# Fitting a nanobody to the strands of a PqqD family protein

The target, a bacterial PqqD family protein, presents a site of beta strands bordered by polar loops. A binder must cover exposed hydrophobic side chains while satisfying the hydrogen-bonding groups among them and accommodating acidic residues at the rim. The structures here are models, so every effect on binding is a prediction rather than a measurement.

Target sequence: MNKSKKSFKIADEVVVSKINDESVLLNLNTGIYFQVNDLGSFIISELSEFISLNSLQNKIMKNFDVTASECESDLLKFIEALEEKNLLHFQ

Starting nanobody: QVQLQESGGGLVQAGGSLRLSCAASAAISSFIIMGWYRQAPGKERAAAAAAASDGRTAAADSVKGRFTISRDNAKNTVYLQMNSLKPEDTAVYYCAAMDRGSTEFPYWGQGTQVTVSS

Modelled complex:
């Protein structure tokens, strides 16, 4: 079982700066720096408040032409990458 | 070359407040992130607070709720409002800036000393 039951948002100590269609994230506690493309930047914008994986998937599918299976797979990989970088806070 | 100049440091009693200023030689709207870092005696430099060009801000856990970063683009100045100061906040405070195209902070000020007495 994955983390699909939890809500998450960008951690409070992470500053996000949007540059054109991309974003840069910096965790002030760890110093970790992370840059994301336009899809990643959209996802980051939806993580300003706590959101479930299912709700986030629905928002992506409303704004991008992707299948449910493609979205779920790519989103899980992206969320896992953010977690590995200490960029998320879970509730 | 971009220059950053800090001011506002000094001696303050615990529980007190200080406001640090960082004046930039270039328009601060051109920086994607500006931040305040600090280095306490015997410790490595660590982030305290940072602000993105669009006004979003964050603070390290150690100062969350006590320190607030702000930007004044018209004055090319970034501020750090420090409230409820503690002796462990004693450090040299550095202003830093990151322009687009960088993945690190290439620009740093010389630092300003903040000393919090008990």
């Amino acid at each position: 079982m994955n983390k699909s039951k939890k809500s998450f948002k960008i951690a409070d100590e992470v500053v996000v700066s949007k540059i054109n269609d991309e974003s840069v994230l910096l965790n002030l506690n760890t110093g970790i720096y992370f840059q994301v493309n336009d899809l990643g930047s959209f996802i980051i914008s939806e993580l300003s408040e706590f959101i479930s994986l299912n709700s986030l998937q629905n928002k992506i599918m409303k704004n991008f032409d992707v299948t449910a299976s493609e979205c779920e797979s790519d989103l899980l990989k992206f969320i896992e990458a953010l977690e590995e970088k200490n960029l998320l806070h879970f509730q | 070359q971009v220059q950053l100049q800090e001011s506002g440091g000094g001696l303050v009693q615990a529980g007190g407040s200080l406001r640090l200023s960082c004046a930039a030689s270039a328009a601060i709207s051109s920086f994607i992130i500006m931040g305040w870092y600090r280095q306490a005696p015997g410790k490595e430099r660590a982030a305290a607070a940072a602000a993105a060009s669009d006004g979003r801000t964050a603070a390290a856990d150690s100062v969350k709720g006590r320190f607030t970063i702000s930007r004044d683009n018209a004055k090319n100045t970034v501020y750090l409002q420090m409230n409820s100061l503690k002796p462990e906040d004693t450090a040299v405070y550095y202003c830093a800036a990151m322009d687009r195209g960088s993945t690190e902070f290439p620009y740093w000020g010389q630092g300003t000393q903040v000393t919090v007495s008990s």

Residues are numbered sequentially along each chain, not by an antibody convention. Initially, the nanobody's CDR1 loop meets target Val15, Ser17 and Ile19, CDR2 lies across the stretch from Glu13 to Ser17, and CDR3 reaches Leu26 and Tyr33. Its framework contacts target Asp12, Leu28 and Asn29. Every substitution is made in the nanobody, on the current lead, which begins as this starting design.

## 1. Alanine 58 to isoleucine

Ala58, in CDR2, rests against target Glu13 and Val15. Relative to the current lead, the isoleucine variant is predicted to bind far worse. No reliable bound arrangement emerges, which suggests that a branched side chain cannot fit where the methyl group sits. Alanine stays.

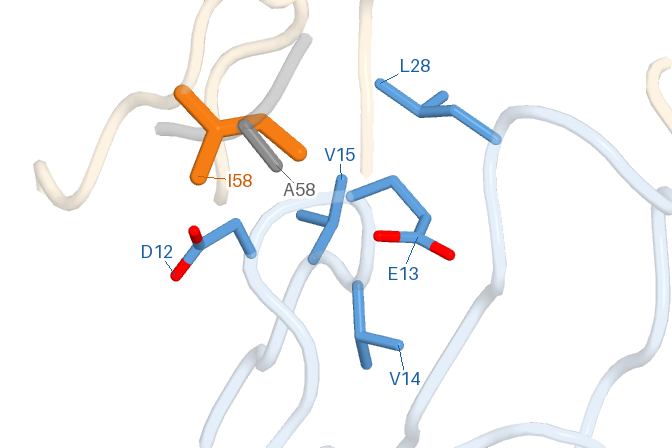
Alanine 58 to isoleucine near target Glu13, Val15 and Leu28, with the old side chain gray, the new one orange and target residues blue. Here and below, any dashes link polar atoms that lie close in one sampled model; only those that persist from model to model count as bonds in the text.

## 2. Substitutions at 33, 58, 98 and 103

This step combines isoleucine 33 to alanine, alanine 58 to glycine, methionine 98 to valine and threonine 103 to asparagine. Ile33 contacts target Val15 and Ser17, Ala58 meets Glu13 and Val15, Met98 lies against Tyr33, and Thr103 grazes Tyr33 and Gln35. After these substitutions, the predicted affinity is lower.

The nanobody adopts a different pose, in which the new residues only skim the target. Trimming several nonpolar side chains plausibly weakens the original fit, but no single substitution can be blamed, and the set is dropped.

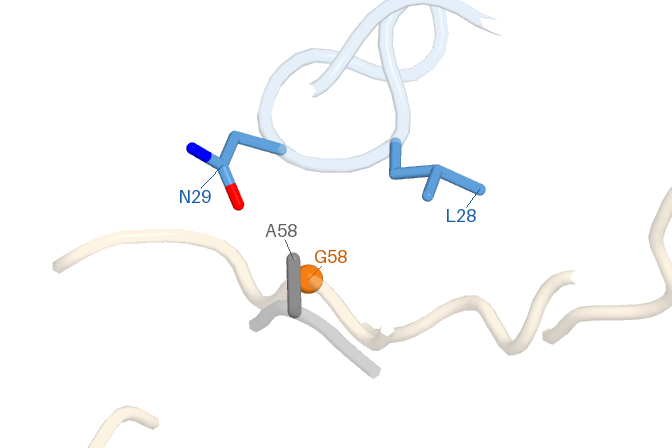
Alanine 58 to glycine near target Leu28 and Asn29, with the old binder laid onto the new pose.

## 3. Isoleucine 33 to tyrosine

Ile33, in CDR1, covers target Val15 and Ser17. If tyrosine replaces it, binding is expected to be much poorer. The variant has no dependable docked position, perhaps because the long, rigid ring cannot settle into a space that suits a compact aliphatic group. Isoleucine is retained.

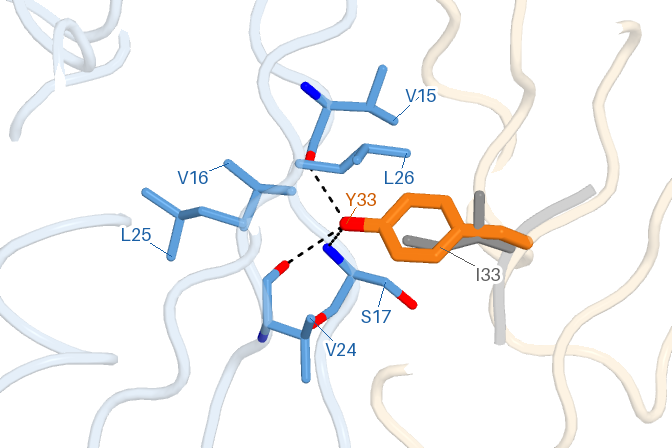
Isoleucine 33 to tyrosine beside target Val15, Ser17, Val24 and Leu26.

## 4. Glutamate 104 to proline

Glu104, in CDR3, makes no persistent contact with the target. Next to the current lead, the proline variant is predicted to bind better. Proline makes no lasting contact here either, so direct interactions do not explain the gain. Its ring restricts the backbone and may hold the loop in a useful shape, although removing a charge could also matter. This variant becomes the current lead.

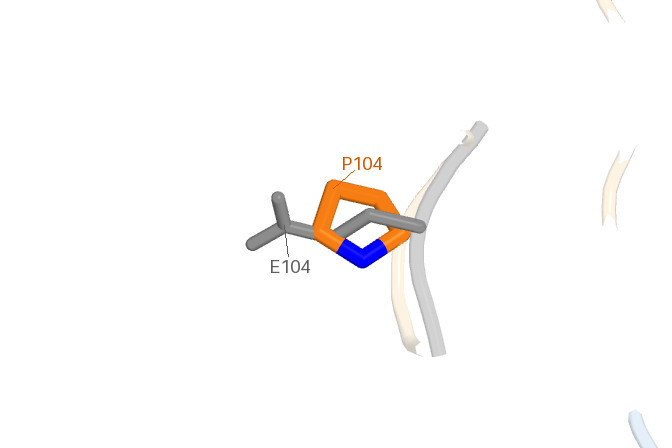
Glutamate 104 to proline, with no target residue close enough to be drawn.

## 5. Phenylalanine 105 to lysine

Phe105, in CDR3, lies against target Leu26. Taken on its own, the substitution to lysine is predicted to disfavor binding strongly, and the model yields no convincing complex. A flexible, charged side chain is presumably a poor replacement for an aromatic ring that shields leucine from water. Phenylalanine remains.

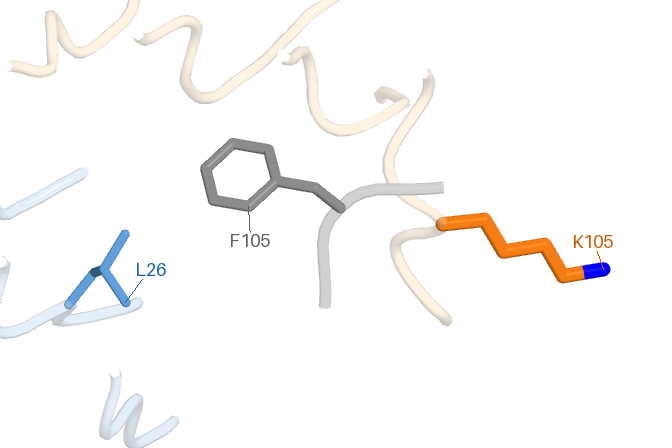
Phenylalanine 105 to lysine near target Leu26, with the variant laid onto the earlier design's pose.

## 6. Threonine 103 to isoleucine

In the current lead, Thr103 of CDR3 has no consistent partner on the target. When introduced here, isoleucine has little predicted effect on binding. It does reach the ring of target Tyr33, but this hydrophobic contact may be too peripheral to matter much. The lead keeps threonine.

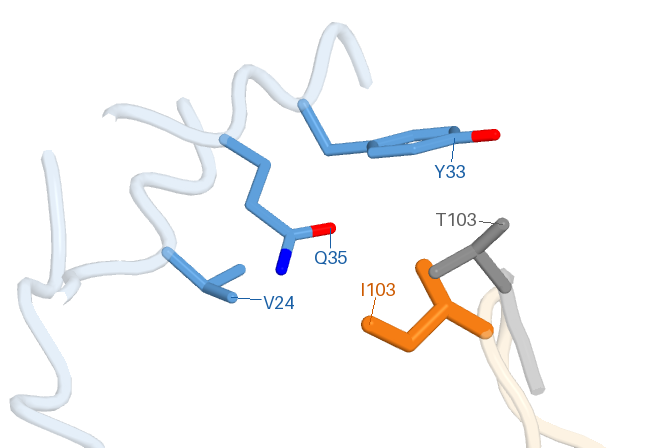
Threonine 103 to isoleucine near target Val24, Tyr33 and Gln35.

## 7. Alanine 58 to glycine

The methyl group of Ala58 sits against target Glu13 and Val15. Relative to the current lead, the glycine variant is predicted to bind worse. Gly58 only brushes Val15 and Leu28, and nanobody Ile33 also loses its hold on Val15. With isoleucine apparently too large and glycine too small, this position seems to demand a close fit, and alanine is kept.

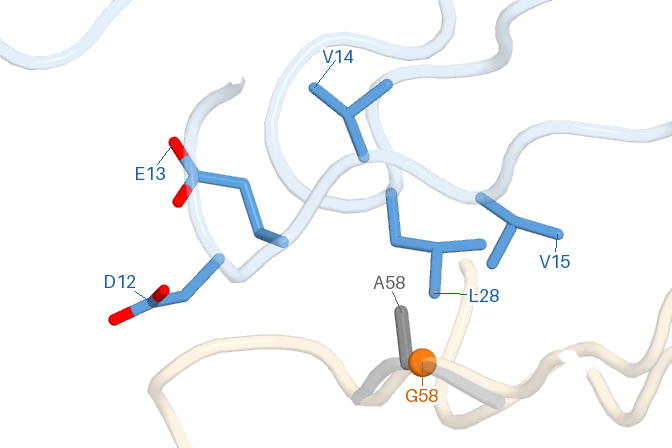
Alanine 58 to glycine near target Glu13, Val15 and Leu28.

## 8. Substitutions at 32, 51, 103 and 106

This step joins isoleucine 32 to leucine, alanine 51 to isoleucine, threonine 103 to isoleucine and proline 106 to aspartate. Ile32, in CDR1, forms a backbone hydrogen bond to target Ser17 and contacts Ile19 and Val24. Ala51, in CDR2, grazes Val15, while Thr103 and Pro106 have no regular partners. After these substitutions, the computed affinity is higher.

Leu32 keeps Ser17 and Ile19 but leaves Val24. Ile51 and Ile103 lightly touch Val15 and Tyr33, respectively, and Asp106 remains unengaged. Elsewhere, nanobody Ser53 gains a hydrogen bond to Ser17, the Gly101 backbone bonds to Tyr33, and Ala60 meets Leu28, while Arg56 releases Val16 and Arg100 releases Ile19. The benefit may come from this resettling, but cannot be assigned to one substitution. All four enter the current lead.

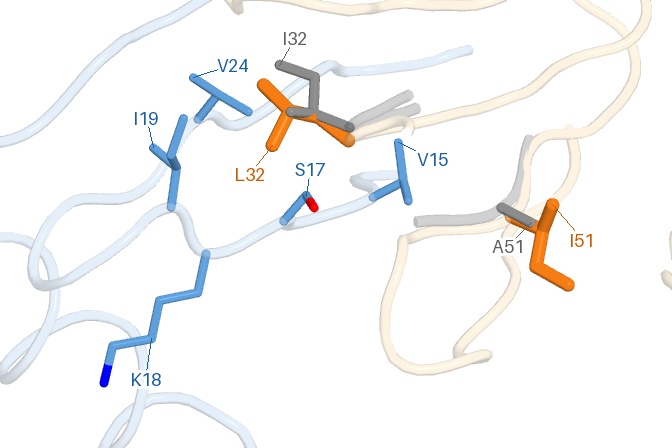
Isoleucine 32 to leucine and alanine 51 to isoleucine near target Val15, Ser17, Ile19 and Val24.

## 9. Glycine 101 to aspartate

Gly101, in CDR3, hydrogen bonds through its backbone to target Tyr33 and Gln35. If aspartate takes its place, binding is expected to be poorer. Asp101 holds no stable contact with the target. Glycine allows close approaches and backbone angles that other residues resist, which may be what these bonds require, and it stays.

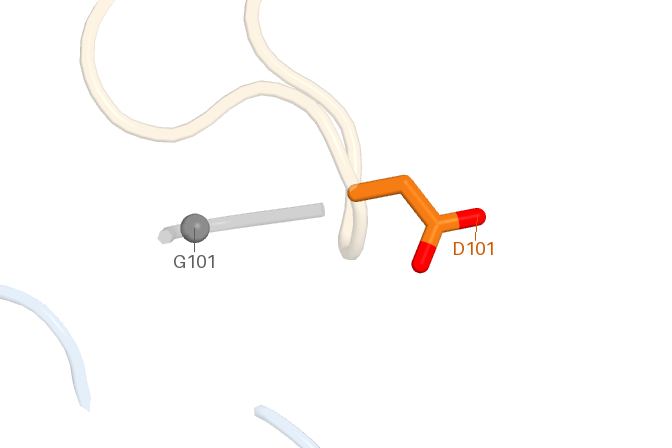
Glycine 101 to aspartate, with the old binder laid onto the new pose and no target residue near enough to draw.

## 10. Leucine 32 to lysine

Leu32 bonds through its backbone to target Ser17 and leans on Ile19. Next to the current lead, the lysine variant is expected to bind worse. The same contacts persist, so they alone do not account for the loss. A charged, mobile chain may be a less suitable neighbor for Ile19, and lysine is set aside.

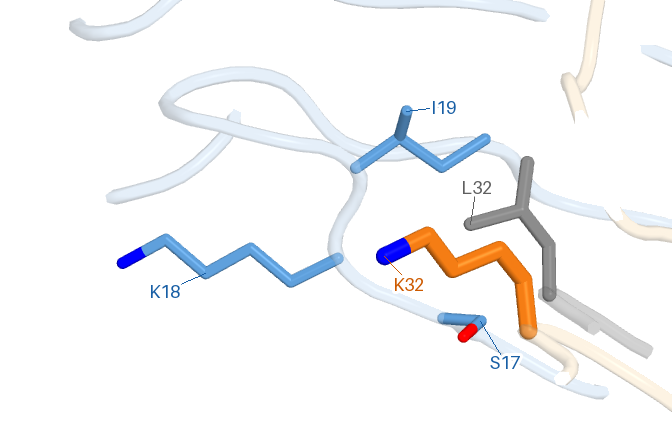
Leucine 32 to lysine beside target Ser17, Lys18 and Ile19.

## 11. Alanine 52 to glutamine

Ala52, in CDR2, sits against target Ser17. Taken on its own, the substitution to glutamine is predicted to disfavor binding sharply. Gln52 reaches Val15 and Val16 and hydrogen bonds to the Val16 backbone, while nanobody Ile103 settles on Tyr33. However, Ser53 loses its bond to Ser17, and Met98 and Gly101 lose their interactions with Tyr33. The longer side chain seems to win local contacts by displacing the wider interface. Alanine is retained.

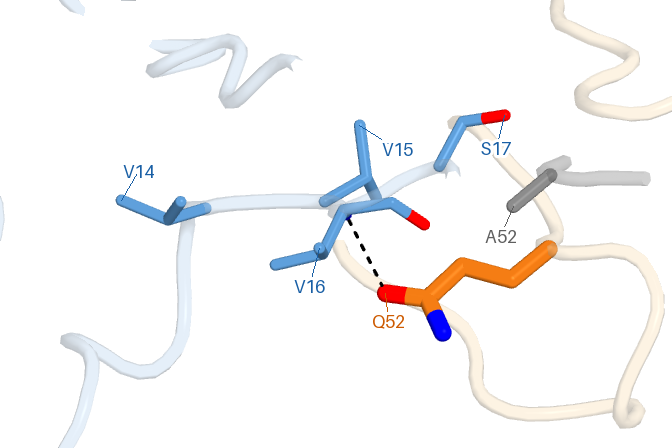
Alanine 52 to glutamine along target Val15, Val16 and Ser17.

## 12. Proline 104 to glycine

In the current lead, Pro104 has come to rest against target Tyr33. When introduced here, glycine greatly impairs predicted binding. It hardly reaches Tyr33, and the Gly101 bond to that residue disappears, although nanobody Ile33 gains contact with Leu26 and Ile103 with Val24. Since proline outperforms both glutamate and glycine, loop rigidity is a likelier explanation than charge removal alone. Proline stays.

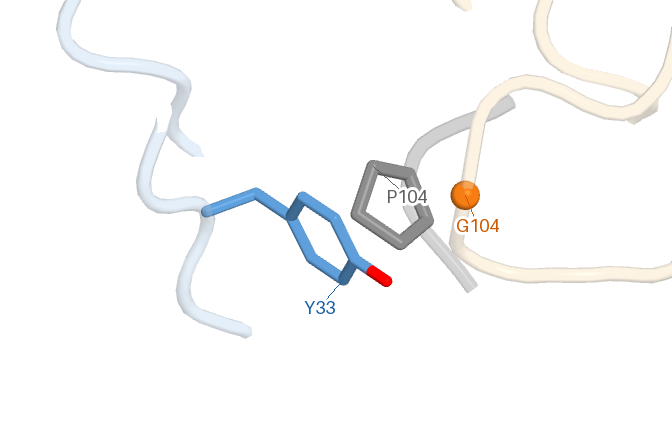
Proline 104 to glycine beside target Tyr33.

## 13. Substitutions at 33, 53, 56 and 101

This step combines isoleucine 33 to methionine, serine 53 to aspartate, arginine 56 to lysine and glycine 101 to aspartate. Ile33 contacts target Val15, Ser53 hydrogen bonds to Ser17, Arg56 skims Val15 and Ser48, and the Gly101 backbone bonds to Tyr33 and Gln35. Relative to the current lead, this variant is predicted to bind worse.

Met33 spans Val15 and Leu26, and Lys56 stays marginal, but the hydrogen bonds from positions 53 and 101 are gone. Asp101 is unfavorable alone in step 9 and may explain the decline, leaving the others' effects unresolved. None is kept.

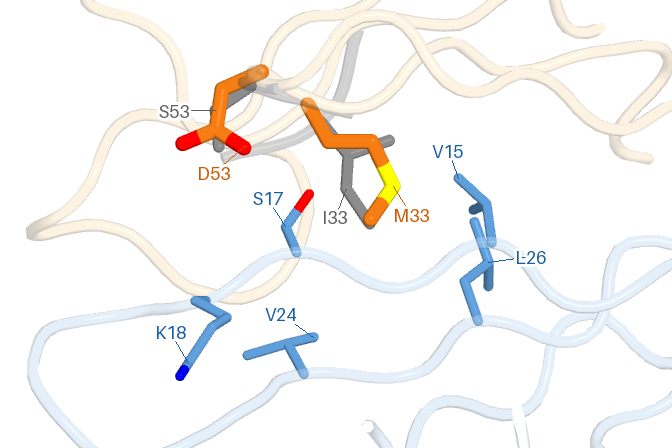
Isoleucine 33 to methionine and serine 53 to aspartate near target Val15, Ser17, Lys18 and Leu26.

## 14. Leucine 32 to serine

Leu32 offers its backbone to target Ser17 and its side chain to Ile19. After substitution with serine, the modelled affinity is lower. Ser32 keeps those partners, but in CDR3, Gly101 loses its bond to target Tyr33 as Phe105 moves against that ring. Like lysine, serine may be too polar to complement Ile19 well. The lead is unchanged.

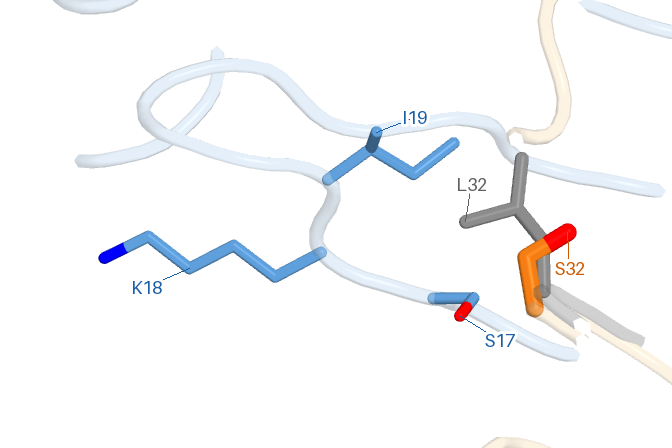
Leucine 32 to serine beside target Ser17, Lys18 and Ile19.

## 15. Phenylalanine 105 to glutamate

The ring of Phe105 covers target Leu26. If glutamate is placed here, binding is expected to be poorer. Glu105 finds no lasting partner. Since either charge is unfavorable, the loss probably reflects the missing hydrophobic surface, and phenylalanine is kept.

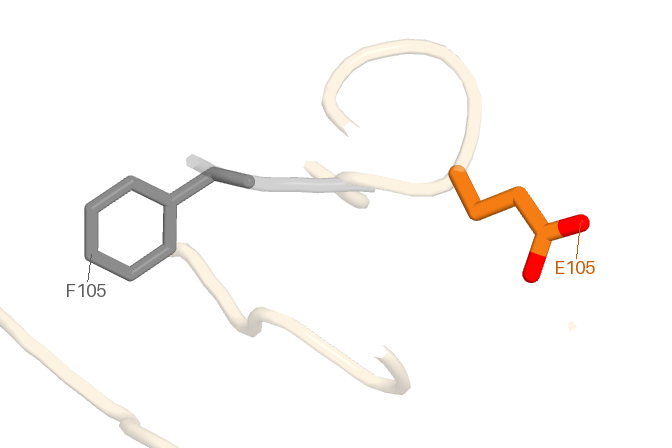
Phenylalanine 105 to glutamate, with the old binder laid onto the new pose and no target residue within drawing range.

## 16. Alanine 58 to asparagine

Ala58 still adjoins target Glu13 and Val15. Next to the current lead, the asparagine variant is predicted to bind worse. Asn58 keeps those neighbors, reaches Leu28 and hydrogen bonds to the backbone of Asp12 and Val14. Yet nanobody Ala50 leaves Val15, and the salt bridge from Lys64 to Asp12 breaks. Even with Asp61 drawn away from the like-charged Glu13, the extra bulk apparently costs more than it returns. Alanine remains.

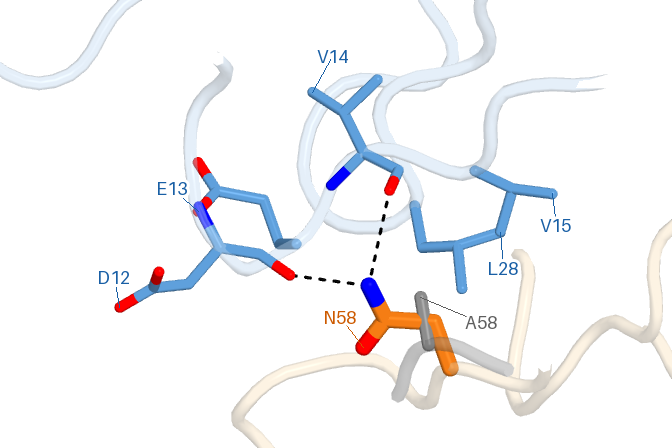
Alanine 58 to asparagine among target Asp12, Glu13, Val14, Val15 and Leu28.

## 17. Leucine 32 to proline

Leu32 contacts target Ile19 and shares a backbone hydrogen bond with Ser17. Taken on its own, the substitution to proline is predicted to favor binding. Pro32 preserves these interactions, while at target Tyr33, Ile103 takes over from Met98 and Pro104. Unlike lysine or serine, proline offers Ile19 a wholly nonpolar side chain, and it may also preorganize CDR1. This variant becomes the current lead.

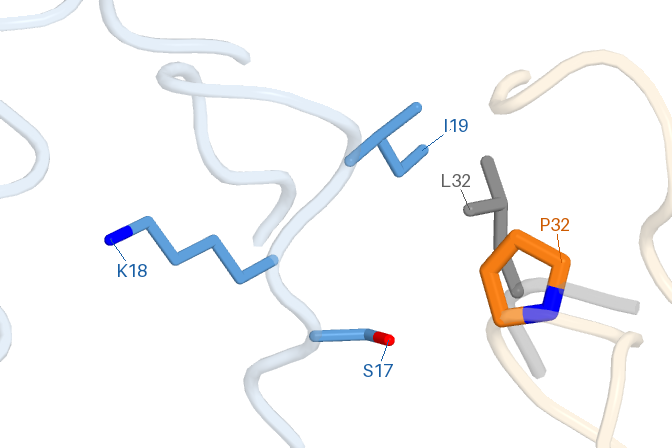
Leucine 32 to proline beside target Ser17, Lys18 and Ile19.

## 18. Methionine 98 to valine

Met98, in CDR3, now only grazes target Val24 and Tyr33. When introduced into this nanobody, valine severely impairs predicted binding. Val98 makes no sustained contact, but losing such light touches hardly explains so large an effect. Methionine may support the loop in a way that a short, branched residue cannot, and it is retained.

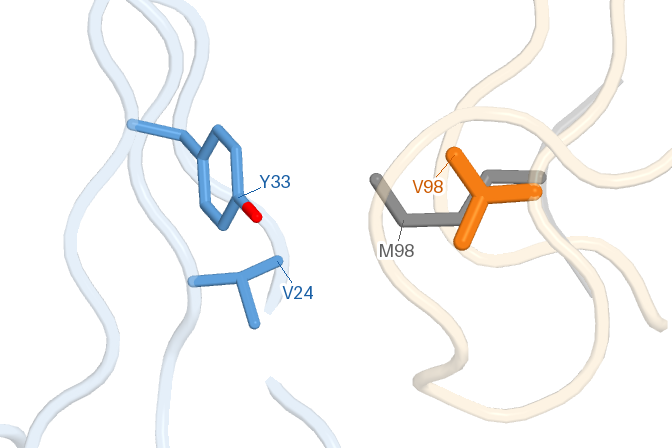
Methionine 98 to valine near target Val24 and Tyr33.

## What the target asks of a binder

The best design is the lead from step 17, carrying Pro32, Ile51, Ile103, Pro104 and Asp106. Its modelled interface is well defined, and it is predicted to bind far better than the starting nanobody.

Final nanobody: QVQLQESGGGLVQAGGSLRLSCAASAAISSFPIMGWYRQAPGKERAAAAAIASDGRTAAADSVKGRFTISRDNAKNTVYLQMNSLKPEDTAVYYCAAMDRGSIPFDYWGQGTQVTVSS

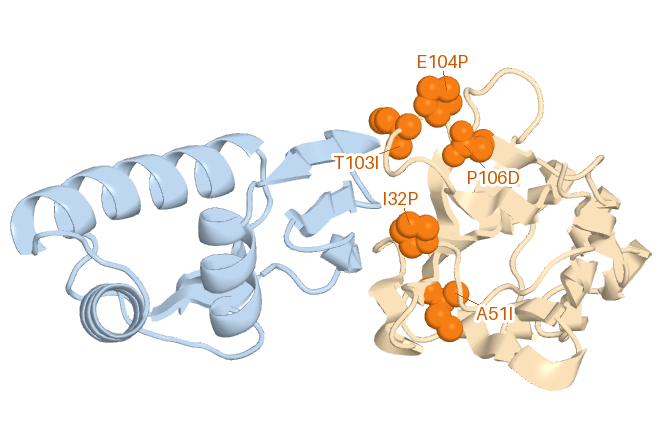
The whole final complex, with the target pale blue, the binder pale orange and side chains that differ from the start shown as orange spheres.

The predictions favor closely fitted nonpolar cover for the target's strands: nanobody Ile33 over Val15 and Ser17, Pro32 beside Ile19, and Phe105 on Leu26. Positions 52 and 58 do best with alanine, against Ser17 and against Glu13 and Val15. Alanines 47, 50 and 60 surround target Leu28, though none is varied here.

Polar interactions frame this surface. Target Ser17 bonds to nanobody Ser53 and the backbone of position 32, Tyr33 to the Gly101 backbone, and Asn29 to Asp61, while Asp12 pairs with Lys64. Within CDR3, the models prefer Met98, Gly101 and Pro104, possibly for the loop shape they sustain.

The predictions disfavor bulk at 52 and 58, glycine at 58 or 104, tyrosine at 33, lysine or serine at 32, valine at 98, aspartate at 101 and either charge at 105. On this target, a new hydrogen bond is unlikely to help if making room for it disturbs the surrounding fit.